# Side-chain swaps in a nanobody against a Mycobacteriales toxin

The target is a toxin from Mycobacteriales, or possibly one domain of it: MTVSRYTVNITSTARKELAKIVRANAQLGKQLGSAIDALADNPRPHGCKKLQSVEGYRIRVREYRVLYTVSDAAITVQVFRVSKRGAAY

The starting binder is a nanobody, numbered sequentially rather than by an antibody scheme: EVQLLESGGGEVQPGGSLRLSCAASGFTFDDDFSSWYRQAPGKQREWVSVIDSGGITNYAESVKGRFTISRDNAKNTLYLQMSSLRAEDTAVYYCVRFGFKNIGTRLQFLEYWGQGTLVTVKP

Predicted structure:
């Protein structure tokens, strides 16, 4: 099967979360952006995990998790959350 | 074509004030960040302040309380109001615009820098 590059979209919620990270640490924001862009080439990279209670996957970047869905039919990845791993509250 | 033009630099006495401006043209990101950086002679470039598309700001500890970042969206212009200036504030100040943009199938973190404006605080 020929593998096409996926289109990566970011929801408004995830964009707000990412903006908060970039304001505090632009370099970390760039690292997260690179990891998210890499999902276009491989939406299920080594180390990703399938989510249990909702459709989707997560990857880890430093202390953060990127939660996303994959539609192979639409060749689309949608990032819907970027949050700190292991954070209380 | 993206262009960032800083102005407002110059010489000032310690304790003085200056307002830097940065006029942008060529594009806008809906979801972008505007920032000031500075570089003193012989030093590494350092971050000064940022304002996001929602107007939320942050500042380096060394300038907090003395510098205020703001923007005028109608004029696509970024400002840095500097007060209580000190000799260590002497630097070339750079306007930086950055954000995420989809280009084709790629999500890119794009970064555009102005040419800089010199601020000299005389001893």
């Amino acid at each position: 099967m020929t593998v096409s590059r996926y289109t990566v979209n970011i929801t408004s919620t995830a964009r707000k979360e990412l903006a908060k990270i970039v304001r505090a640490n632009a370099q970390l924001g760039k690292q997260l952006g690179s990891a998210i862009d890499a999902l276009a080439d491989n939406p299920r990279p080594h180390g990703c995990k399938k989510l249990q209670s909702v459709e989707g996957y997560r990857i880890r970047v430093r202390e953060y998790r990127v939660l996303y869905t994959v539609s192979d039919a639409a060749i689309t990845v949608q990032v819907f959350r970027v949050s700190k791993r292991g954070a209380a509250y | 074509e993206v262009q960032l033009l800083e102005s407002g630099g110059g010489e000032v006495q310690p304790g003085g004030s200056l307002r830097l401006s940065c006029a942008a043209s060529g594009f806008t990101f809906d979801d972008d960040f505007s920032s000031w950086y500075r570089q003193a002679p012989g030093k590494q470039r350092e971050w000064v302040s940022v304002i996001d598309s929602g107007g939320i700001t942050n500042y380096a500890e060394s300038v907090k309380g003395r510098f205020t970042i703001s923007r005028d969206n109608a004029k696509n212009t970024l400002y840095l109001q500097m007060s209580s200036l000190r000799a260590e504030d002497t630097a070339v100040y750079y306007c930086v615009r950055f954000g995420f943009k989809n280009i084709g199938t790629r999500l890119q973190f794009l970064e555009y820098w102005g040419q800089g404006t010199l601020v000299t605080v005389k001893p």

Every structure here, and every gain, loss or tie in binding, is computed rather than measured.

## CDR2 and the target's Arg23

With glycine in place of Ile56, is the nanobody predicted to bind less well than the starting design? Yes, less well. Ile56, in the binder's CDR2 loop, rests against the target's Arg23, and the mutant has no reliable modelled pose. Glycine leaves no side chain to cover the arginine and makes loops more flexible, and either could matter. The starting design remains the running best.

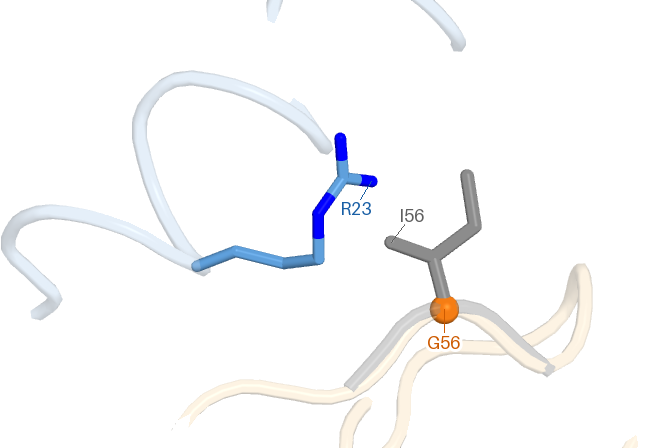
Glycine in place of Ile56 near the target's Arg23, overlaid on the earlier pose, with the old residue gray, the new one orange and the target blue. Only one of the repeated predictions is pictured each time, with dashes for its possible hydrogen bonds; the description keeps to bonds found in a majority of the models.

## CDR3 along the target's helices

Can a mutant with methionine in place of Phe100 out-bind the running best? No, it is predicted to fall short. Phe100, in the binder's CDR3 loop, lies against the target's helical residues Leu18 and Gly33. The mutant cannot be placed with confidence, but a flat ring plausibly covers the surface beside a glycine better than a flexible chain does.

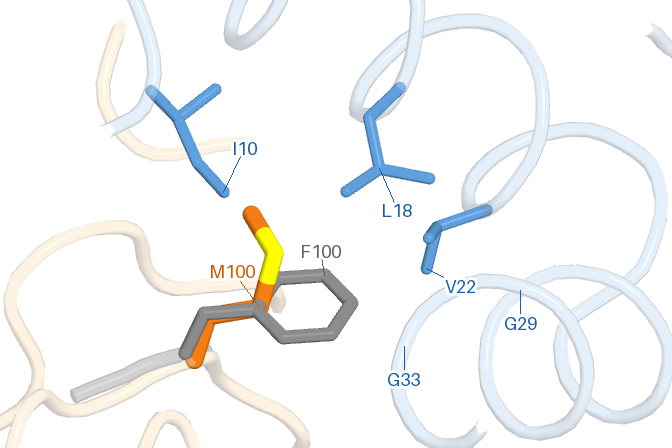
Methionine in place of Phe100, with the target's Ile10, Leu18, Val22, Gly29 and Gly33.

Would glycine in place of Thr105 leave the nanobody binding any differently? Yes, more weakly, by prediction. Thr105 hydrogen-bonds to Arg5, in a loop near the target's N-terminus. The mutant's pose is uncertain, so the cost could come from the missing hydroxyl or from a floppier CDR3.

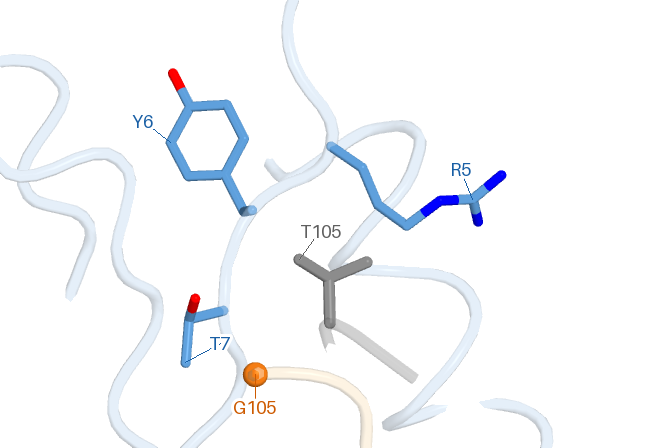
Glycine in place of Thr105, overlaid on the earlier pose beside the target's Arg5, Tyr6 and Thr7.

Would lysine in place of the binder's Arg106 help or hurt the interaction? It is predicted to hurt. Arg106 forms a salt bridge with the target's Asp37 and lies against its Arg5, despite their like charges. Lysine keeps the charge yet yields no dependable pose, which suggests that arginine's reach and broad hydrogen-bonding tip matter too.

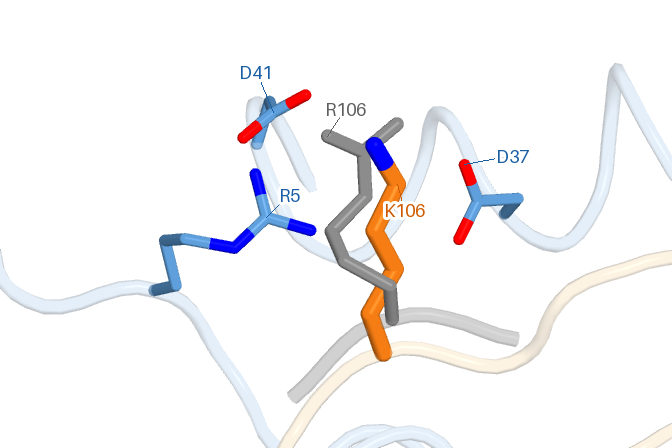
Lysine in place of Arg106, with the target's Arg5, Asp37 and Asp41.

Would you keep or drop a mutant with valine in place of Phe98 and tryptophan in place of Phe100? Drop it; predicted binding suffers. The original rings cover the target's Val22 and its Leu18 and Gly33, respectively. Shrinking one side chain while enlarging the other may spoil their joint fit, but no trustworthy pose emerges, and neither swap can be blamed alone.

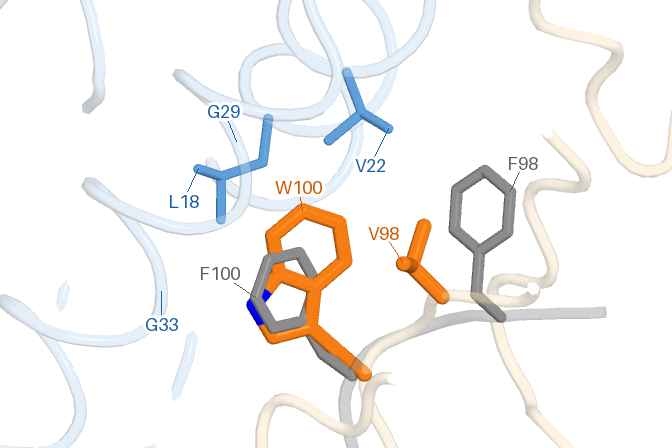
Valine and tryptophan in place of Phe98 and Phe100, with the target's Leu18, Val22, Gly29 and Gly33.

Does phenylalanine in place of the binder's Leu107 make the association less stable? No, the modelled association becomes more stable. Leucine touches the target's Ile10 and Ile36, and its backbone hydrogen-bonds to Asp37. Phenylalanine keeps all that and also presses against the target's Leu18, Gly33 and Asp37. The ring appears to fill a largely hydrophobic space between strand and helices more completely. This mutant becomes the running best.

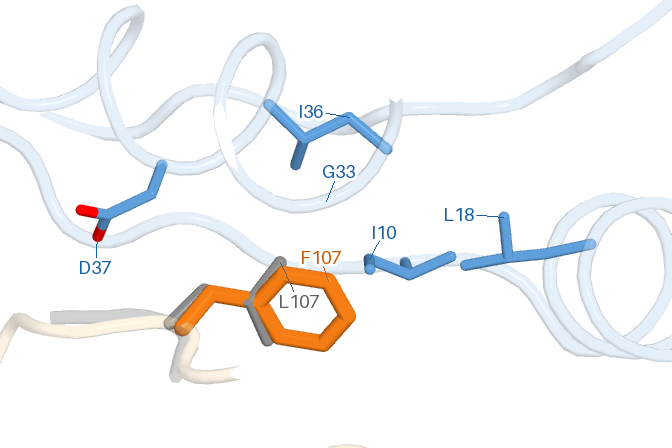
Phenylalanine in place of Leu107, with the target's Ile10, Leu18, Gly33, Ile36 and Asp37.

Does a mutant with tryptophan in place of Phe109 bind less well than the running best? No, it is predicted to bind better. Phenylalanine meets only the target's Lys30, whereas tryptophan also reaches Val22 and Ala26. The binder's Phe100 gives up a contact with that valine, but the double ring's wider coverage seems to outweigh the loss. Trp109 joins Phe107 in the running best.

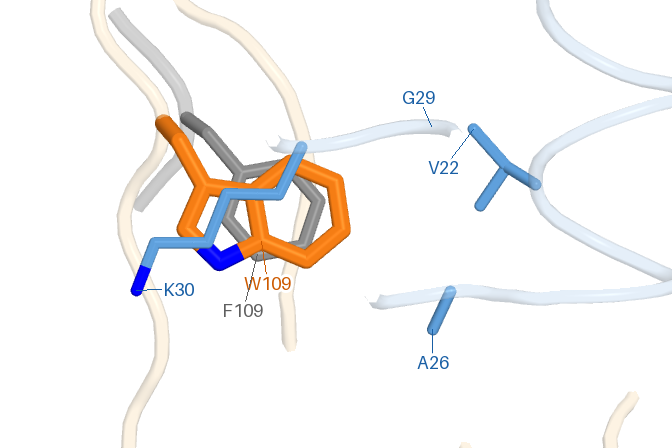
Tryptophan in place of Phe109, with the target's Val22, Ala26, Gly29 and Lys30.

## Beside the target's Arg5 and Asp37

Can a mutant with asparagine in place of Arg106 out-bind the running best? No, its predicted binding falls far short. No convincing pose is found. Asparagine is polar but short and neutral, so its inability to replace the salt bridge to the target's Asp37 is a likely cause.

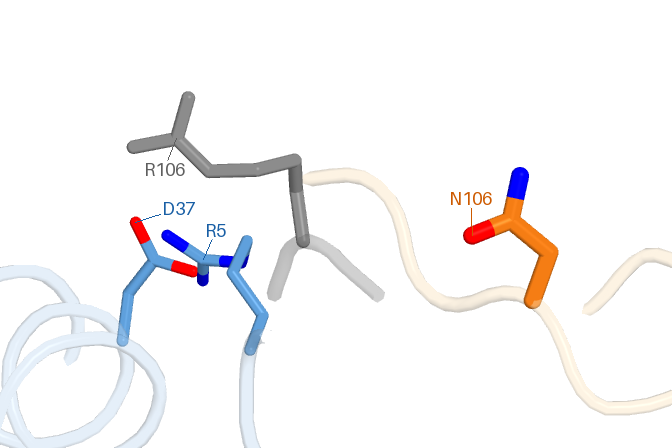
Asparagine in place of Arg106, overlaid on the earlier pose with the target's Arg5 and Asp37.

Would isoleucine in place of Arg106 change how the nanobody binds? Yes, it is expected to bind far more weakly. Isoleucine finds no lasting partner, so the salt bridge goes, and the binder's Thr105 and Phe33 let go of the target's Arg5 and Arg23, respectively. New contacts with the target's Val8, Gly29 and Lys30 apparently cannot compensate.

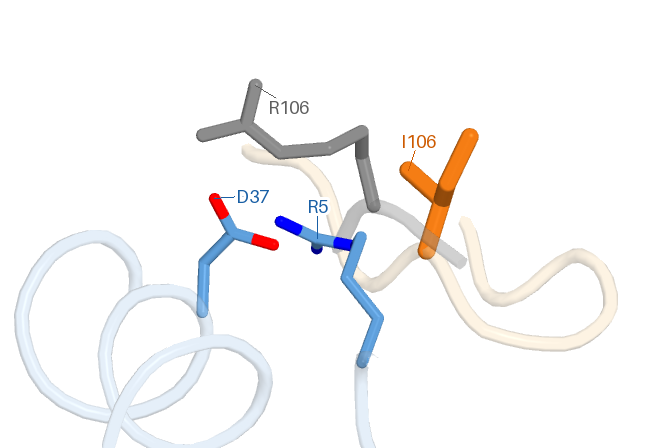
Isoleucine in place of Arg106, with the target's Arg5 and Asp37.

Would tyrosine in place of the binder's Arg106 help or hurt? It hurts badly in the prediction. The ring merely grazes the target's Thr7, Val8 and Asn9, and both the salt bridge and the bond from the binder's Thr105 to the target's Arg5 disappear. Taken together, the swaps here suggest that the site favors arginine's combination of charge and shape.

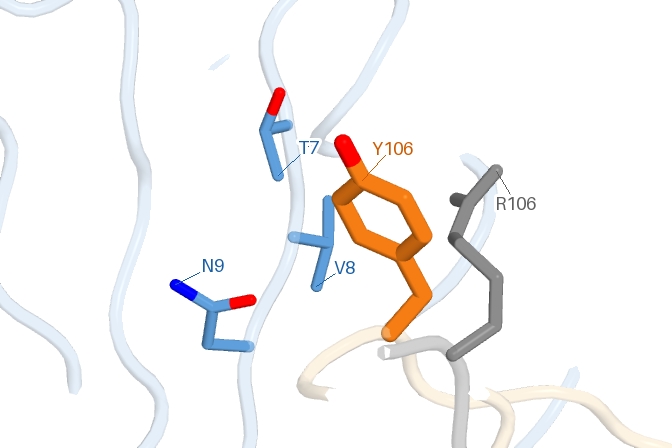
Tyrosine in place of Arg106 near the target's Thr7, Val8 and Asn9, with the old binder overlaid on the new pose.

## Around the target's Val22 and Arg23

Would you keep or drop a mutant with methionine in place of Trp109? Drop it; computed binding suffers greatly. Methionine still touches the target's Lys30 but leaves Val22 and Ala26 behind. The binder's Glu111 gains a salt bridge to that lysine, seemingly a poor trade for a broad aromatic face.

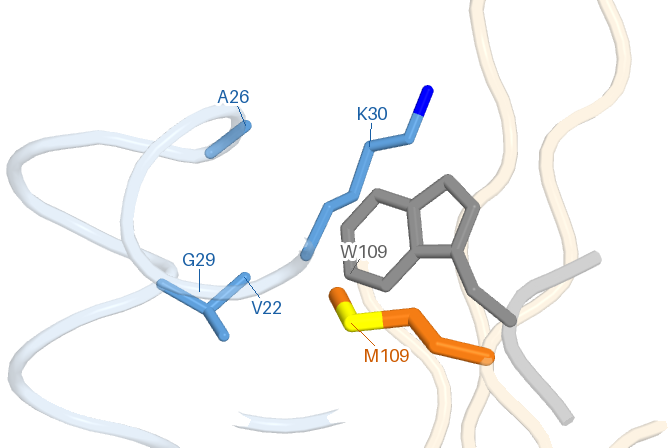
Methionine in place of Trp109, with the target's Val22, Ala26, Gly29 and Lys30.

Does valine in place of Phe33, in the binder's CDR1, make the association less stable? No, predicted stability is about the same. Valine touches the same target residues, Ala19, Val22 and Arg23, so a ring seems unnecessary here. The binder loses Asp31's salt bridge to the target's Arg15 and Asn58's hydrogen bond to the target's Arg23 backbone, with no evident net cost. The running best retains Phe33.

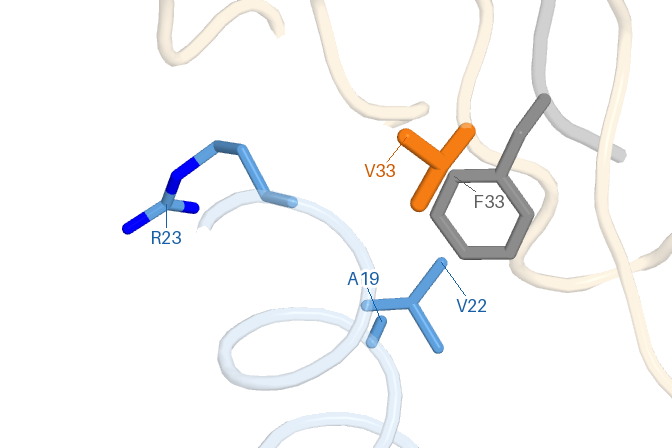
Valine in place of Phe33, with the target's Ala19, Val22 and Arg23.

Does a mutant with proline in place of Asp52 and isoleucine in place of Thr105 bind less well? Yes, less well, as modelled. Proline still touches the target's Arg23 but cannot form aspartate's salt bridge with it. Isoleucine trades threonine's hydrogen bonds to the target's Arg5 for packing along Arg5, Tyr6 and Thr7 and a backbone bond to Val8. Other CDR3 contacts shuffle too. The lost salt bridge is a plausible culprit, though the swaps are not tested separately.

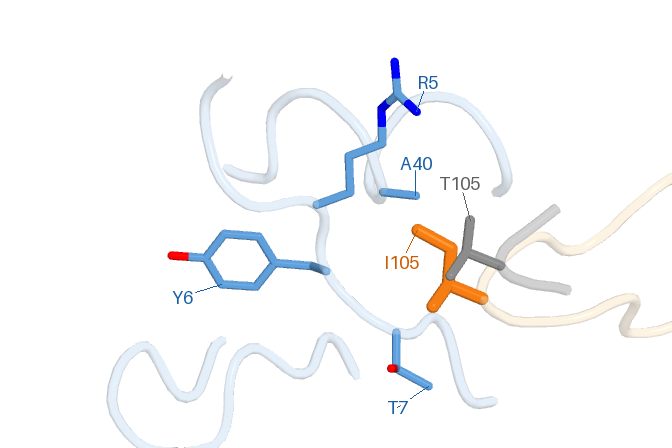
Isoleucine in place of Thr105, with the target's Arg5, Tyr6, Thr7 and Ala40.

## Between the target's Ile10 and Ile36

Can a mutant with aspartate in place of Phe107 out-bind the running best? No, it falls far short in the prediction. The binder shifts, and aspartate forms a salt bridge with the target's Arg15 and hydrogen bonds to the backbone of Val8 and Ile10. Of the ring's former partners, only Ile10 remains. The new polar links probably cannot repay the lost hydrophobic packing.

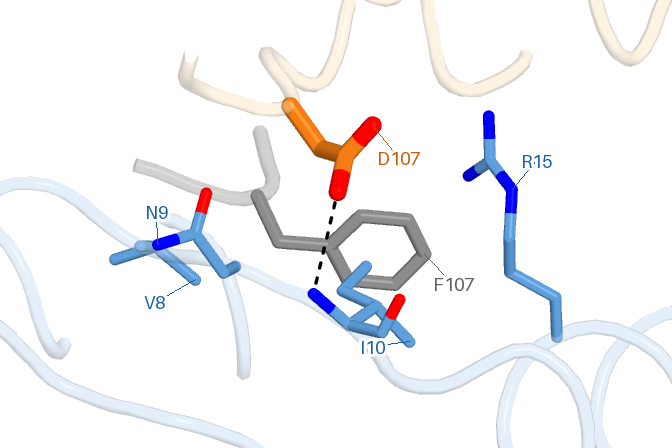
Aspartate in place of Phe107 near the target's Val8, Asn9, Ile10 and Arg15, with the old binder overlaid on the new pose.

Would serine in place of Phe107 leave the nanobody binding any differently? Yes, its computed binding is far weaker. The pose moves again, with serine touching the target's Ile10 and hydrogen-bonding to Arg15 and the Val8 backbone. Since neutral serine also fares badly, the missing ring looks like a better explanation for both mutants than charge alone.

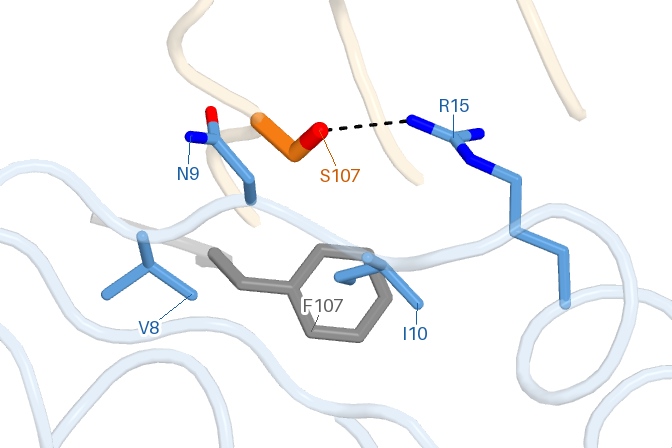
Serine in place of Phe107 near the target's Val8, Asn9, Ile10 and Arg15, with the old binder overlaid on the new pose.

## The target's Lys30 helix and N-terminal stretch

Would glycine in place of the binder's Ile56, together with phenylalanine in place of Trp109, help or hurt? The pair is predicted to hurt. Glycine hardly reaches the target's Arg23, where isoleucine rested, and phenylalanine holds the target's Lys30 without Val22 or Ala26. Both losses agree with the earlier single swaps, so each probably contributes.

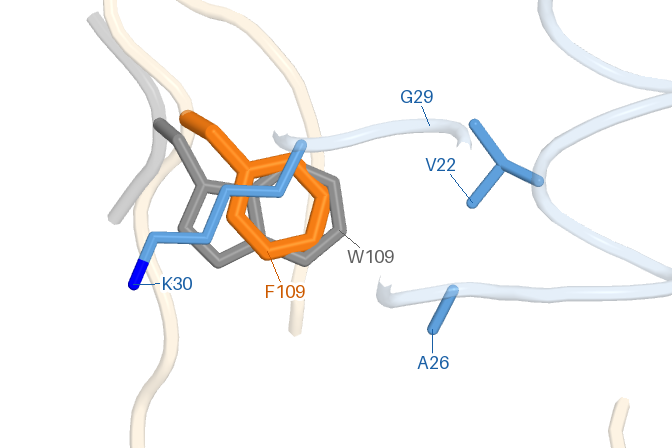
Phenylalanine in place of Trp109, with the target's Val22, Ala26, Gly29 and Lys30.

Would you keep or drop a mutant with valine in place of Trp109? Drop it; predicted binding suffers heavily. Valine touches the target's Lys30 and Gly33 but misses Val22 and Ala26, and the binder's Phe98 also loses that alanine. As with methionine, the binder's Glu111 pairs with the target's Lys30 without rescuing the mutant, which again points to the value of a large ring.

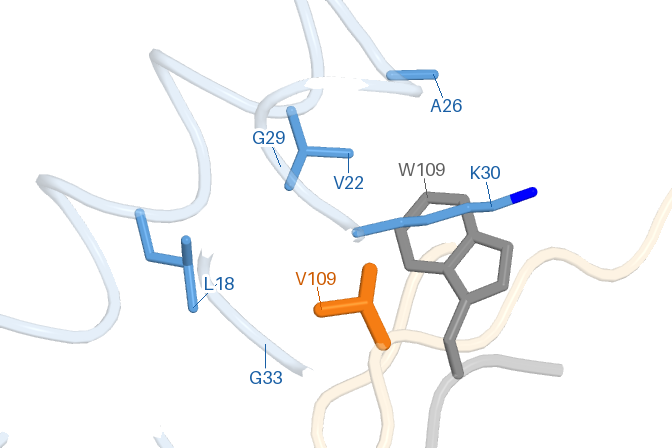
Valine in place of Trp109, with the target's Leu18, Val22, Ala26, Gly29, Lys30 and Gly33.

Does giving the binder asparagine in place of Thr105 and phenylalanine in place of Trp109 make the association less stable? Yes, it is computed to be less stable. Asparagine keeps the packing and backbone bond to the target's Arg5 but lacks threonine's side-chain bond. Phenylalanine again reaches only the target's Lys30. The smaller ring could account for the decline, so asparagine's own effect is unclear.

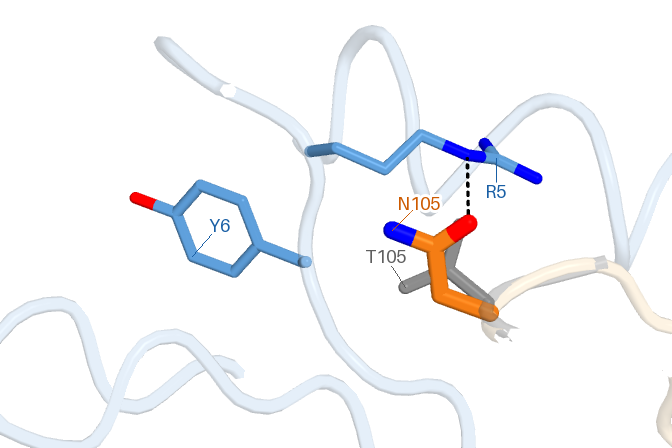
Asparagine in place of Thr105, with the target's Arg5 and Tyr6.

Does a mutant with tyrosine in place of Phe100 and proline in place of Thr105 bind less well than the running best? No, it is predicted to bind better. Tyrosine keeps the ring's contacts with the target's Leu18 and Gly33, adds Val22 and Gly29, and hydrogen-bonds to the Gly29 backbone. Proline gives up the hydrogen bonds to the target's Arg5, but lies against Arg5 and Thr7 and bonds backbone to backbone with Val8.

Nearby, the binder's Arg106 gains the target's Ala40 and a bond to its Asp37 backbone, while the binder's Phe107 trades packing against that aspartate for the target's Val8. The added hydroxyl, a stiffer loop or both may be responsible, and the swaps are carried forward together.

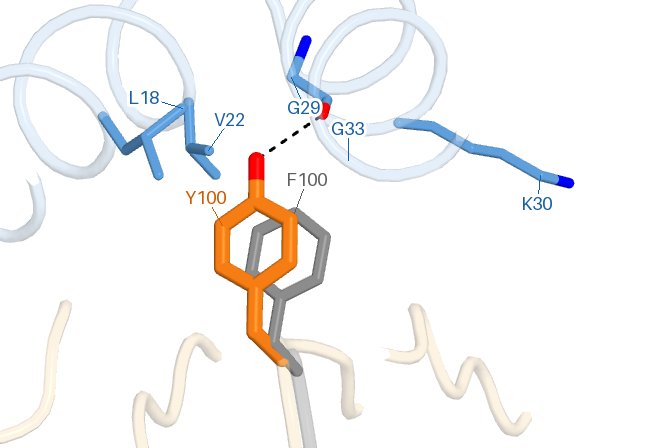
Tyrosine in place of Phe100, with the target's Leu18, Val22, Gly29, Lys30 and Gly33.

## The whole interface

The best design carries Tyr100, Pro105, Phe107 and Trp109, and is predicted to bind far better than the start, in a confidently modelled complex: EVQLLESGGGEVQPGGSLRLSCAASGFTFDDDFSSWYRQAPGKQREWVSVIDSGGITNYAESVKGRFTISRDNAKNTLYLQMSSLRAEDTAVYYCVRFGYKNIGPRFQWLEYWGQGTLVTVKP

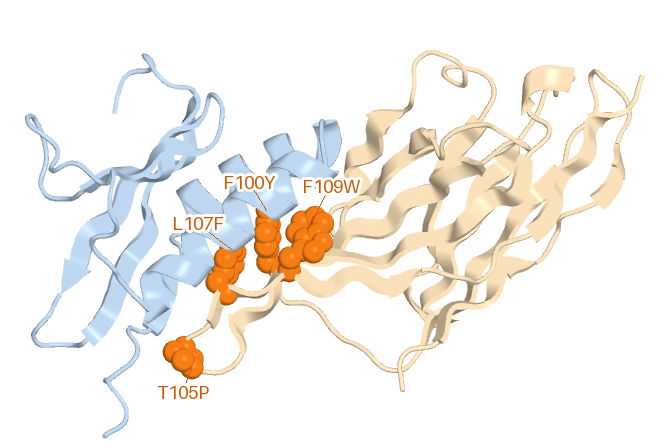
The final complex, with the target pale blue, the binder pale orange and the side chains that differ from the start as orange spheres.

The predictions favor a CDR3 that lays aromatic rings across the target's helices. Binder position 107 does best with phenylalanine, set among the target's Ile10, Leu18, Gly33 and Ile36, and position 109 with tryptophan, spanning the target's Val22, Ala26, Gly29 and Lys30. Position 106 favors arginine over every alternative tried, and in the final model it forms salt bridges with the target's Asp37 and Asp41. Tyrosine at 100 and proline at 105 are favored as a pair, each hydrogen-bonding to the target's backbone.

Around the target's Arg23, the predictions support keeping the binder's Ile56 for packing and, less certainly, Asp52 for its charge, while position 33 accepts valine about as well as phenylalanine. They argue against glycine at 56 or 105, methionine at 100, small polar residues at 107 and smaller side chains at 109. Above all, they disfavor giving up Arg106 or the rings at 107 and 109, even when new contacts appear in exchange.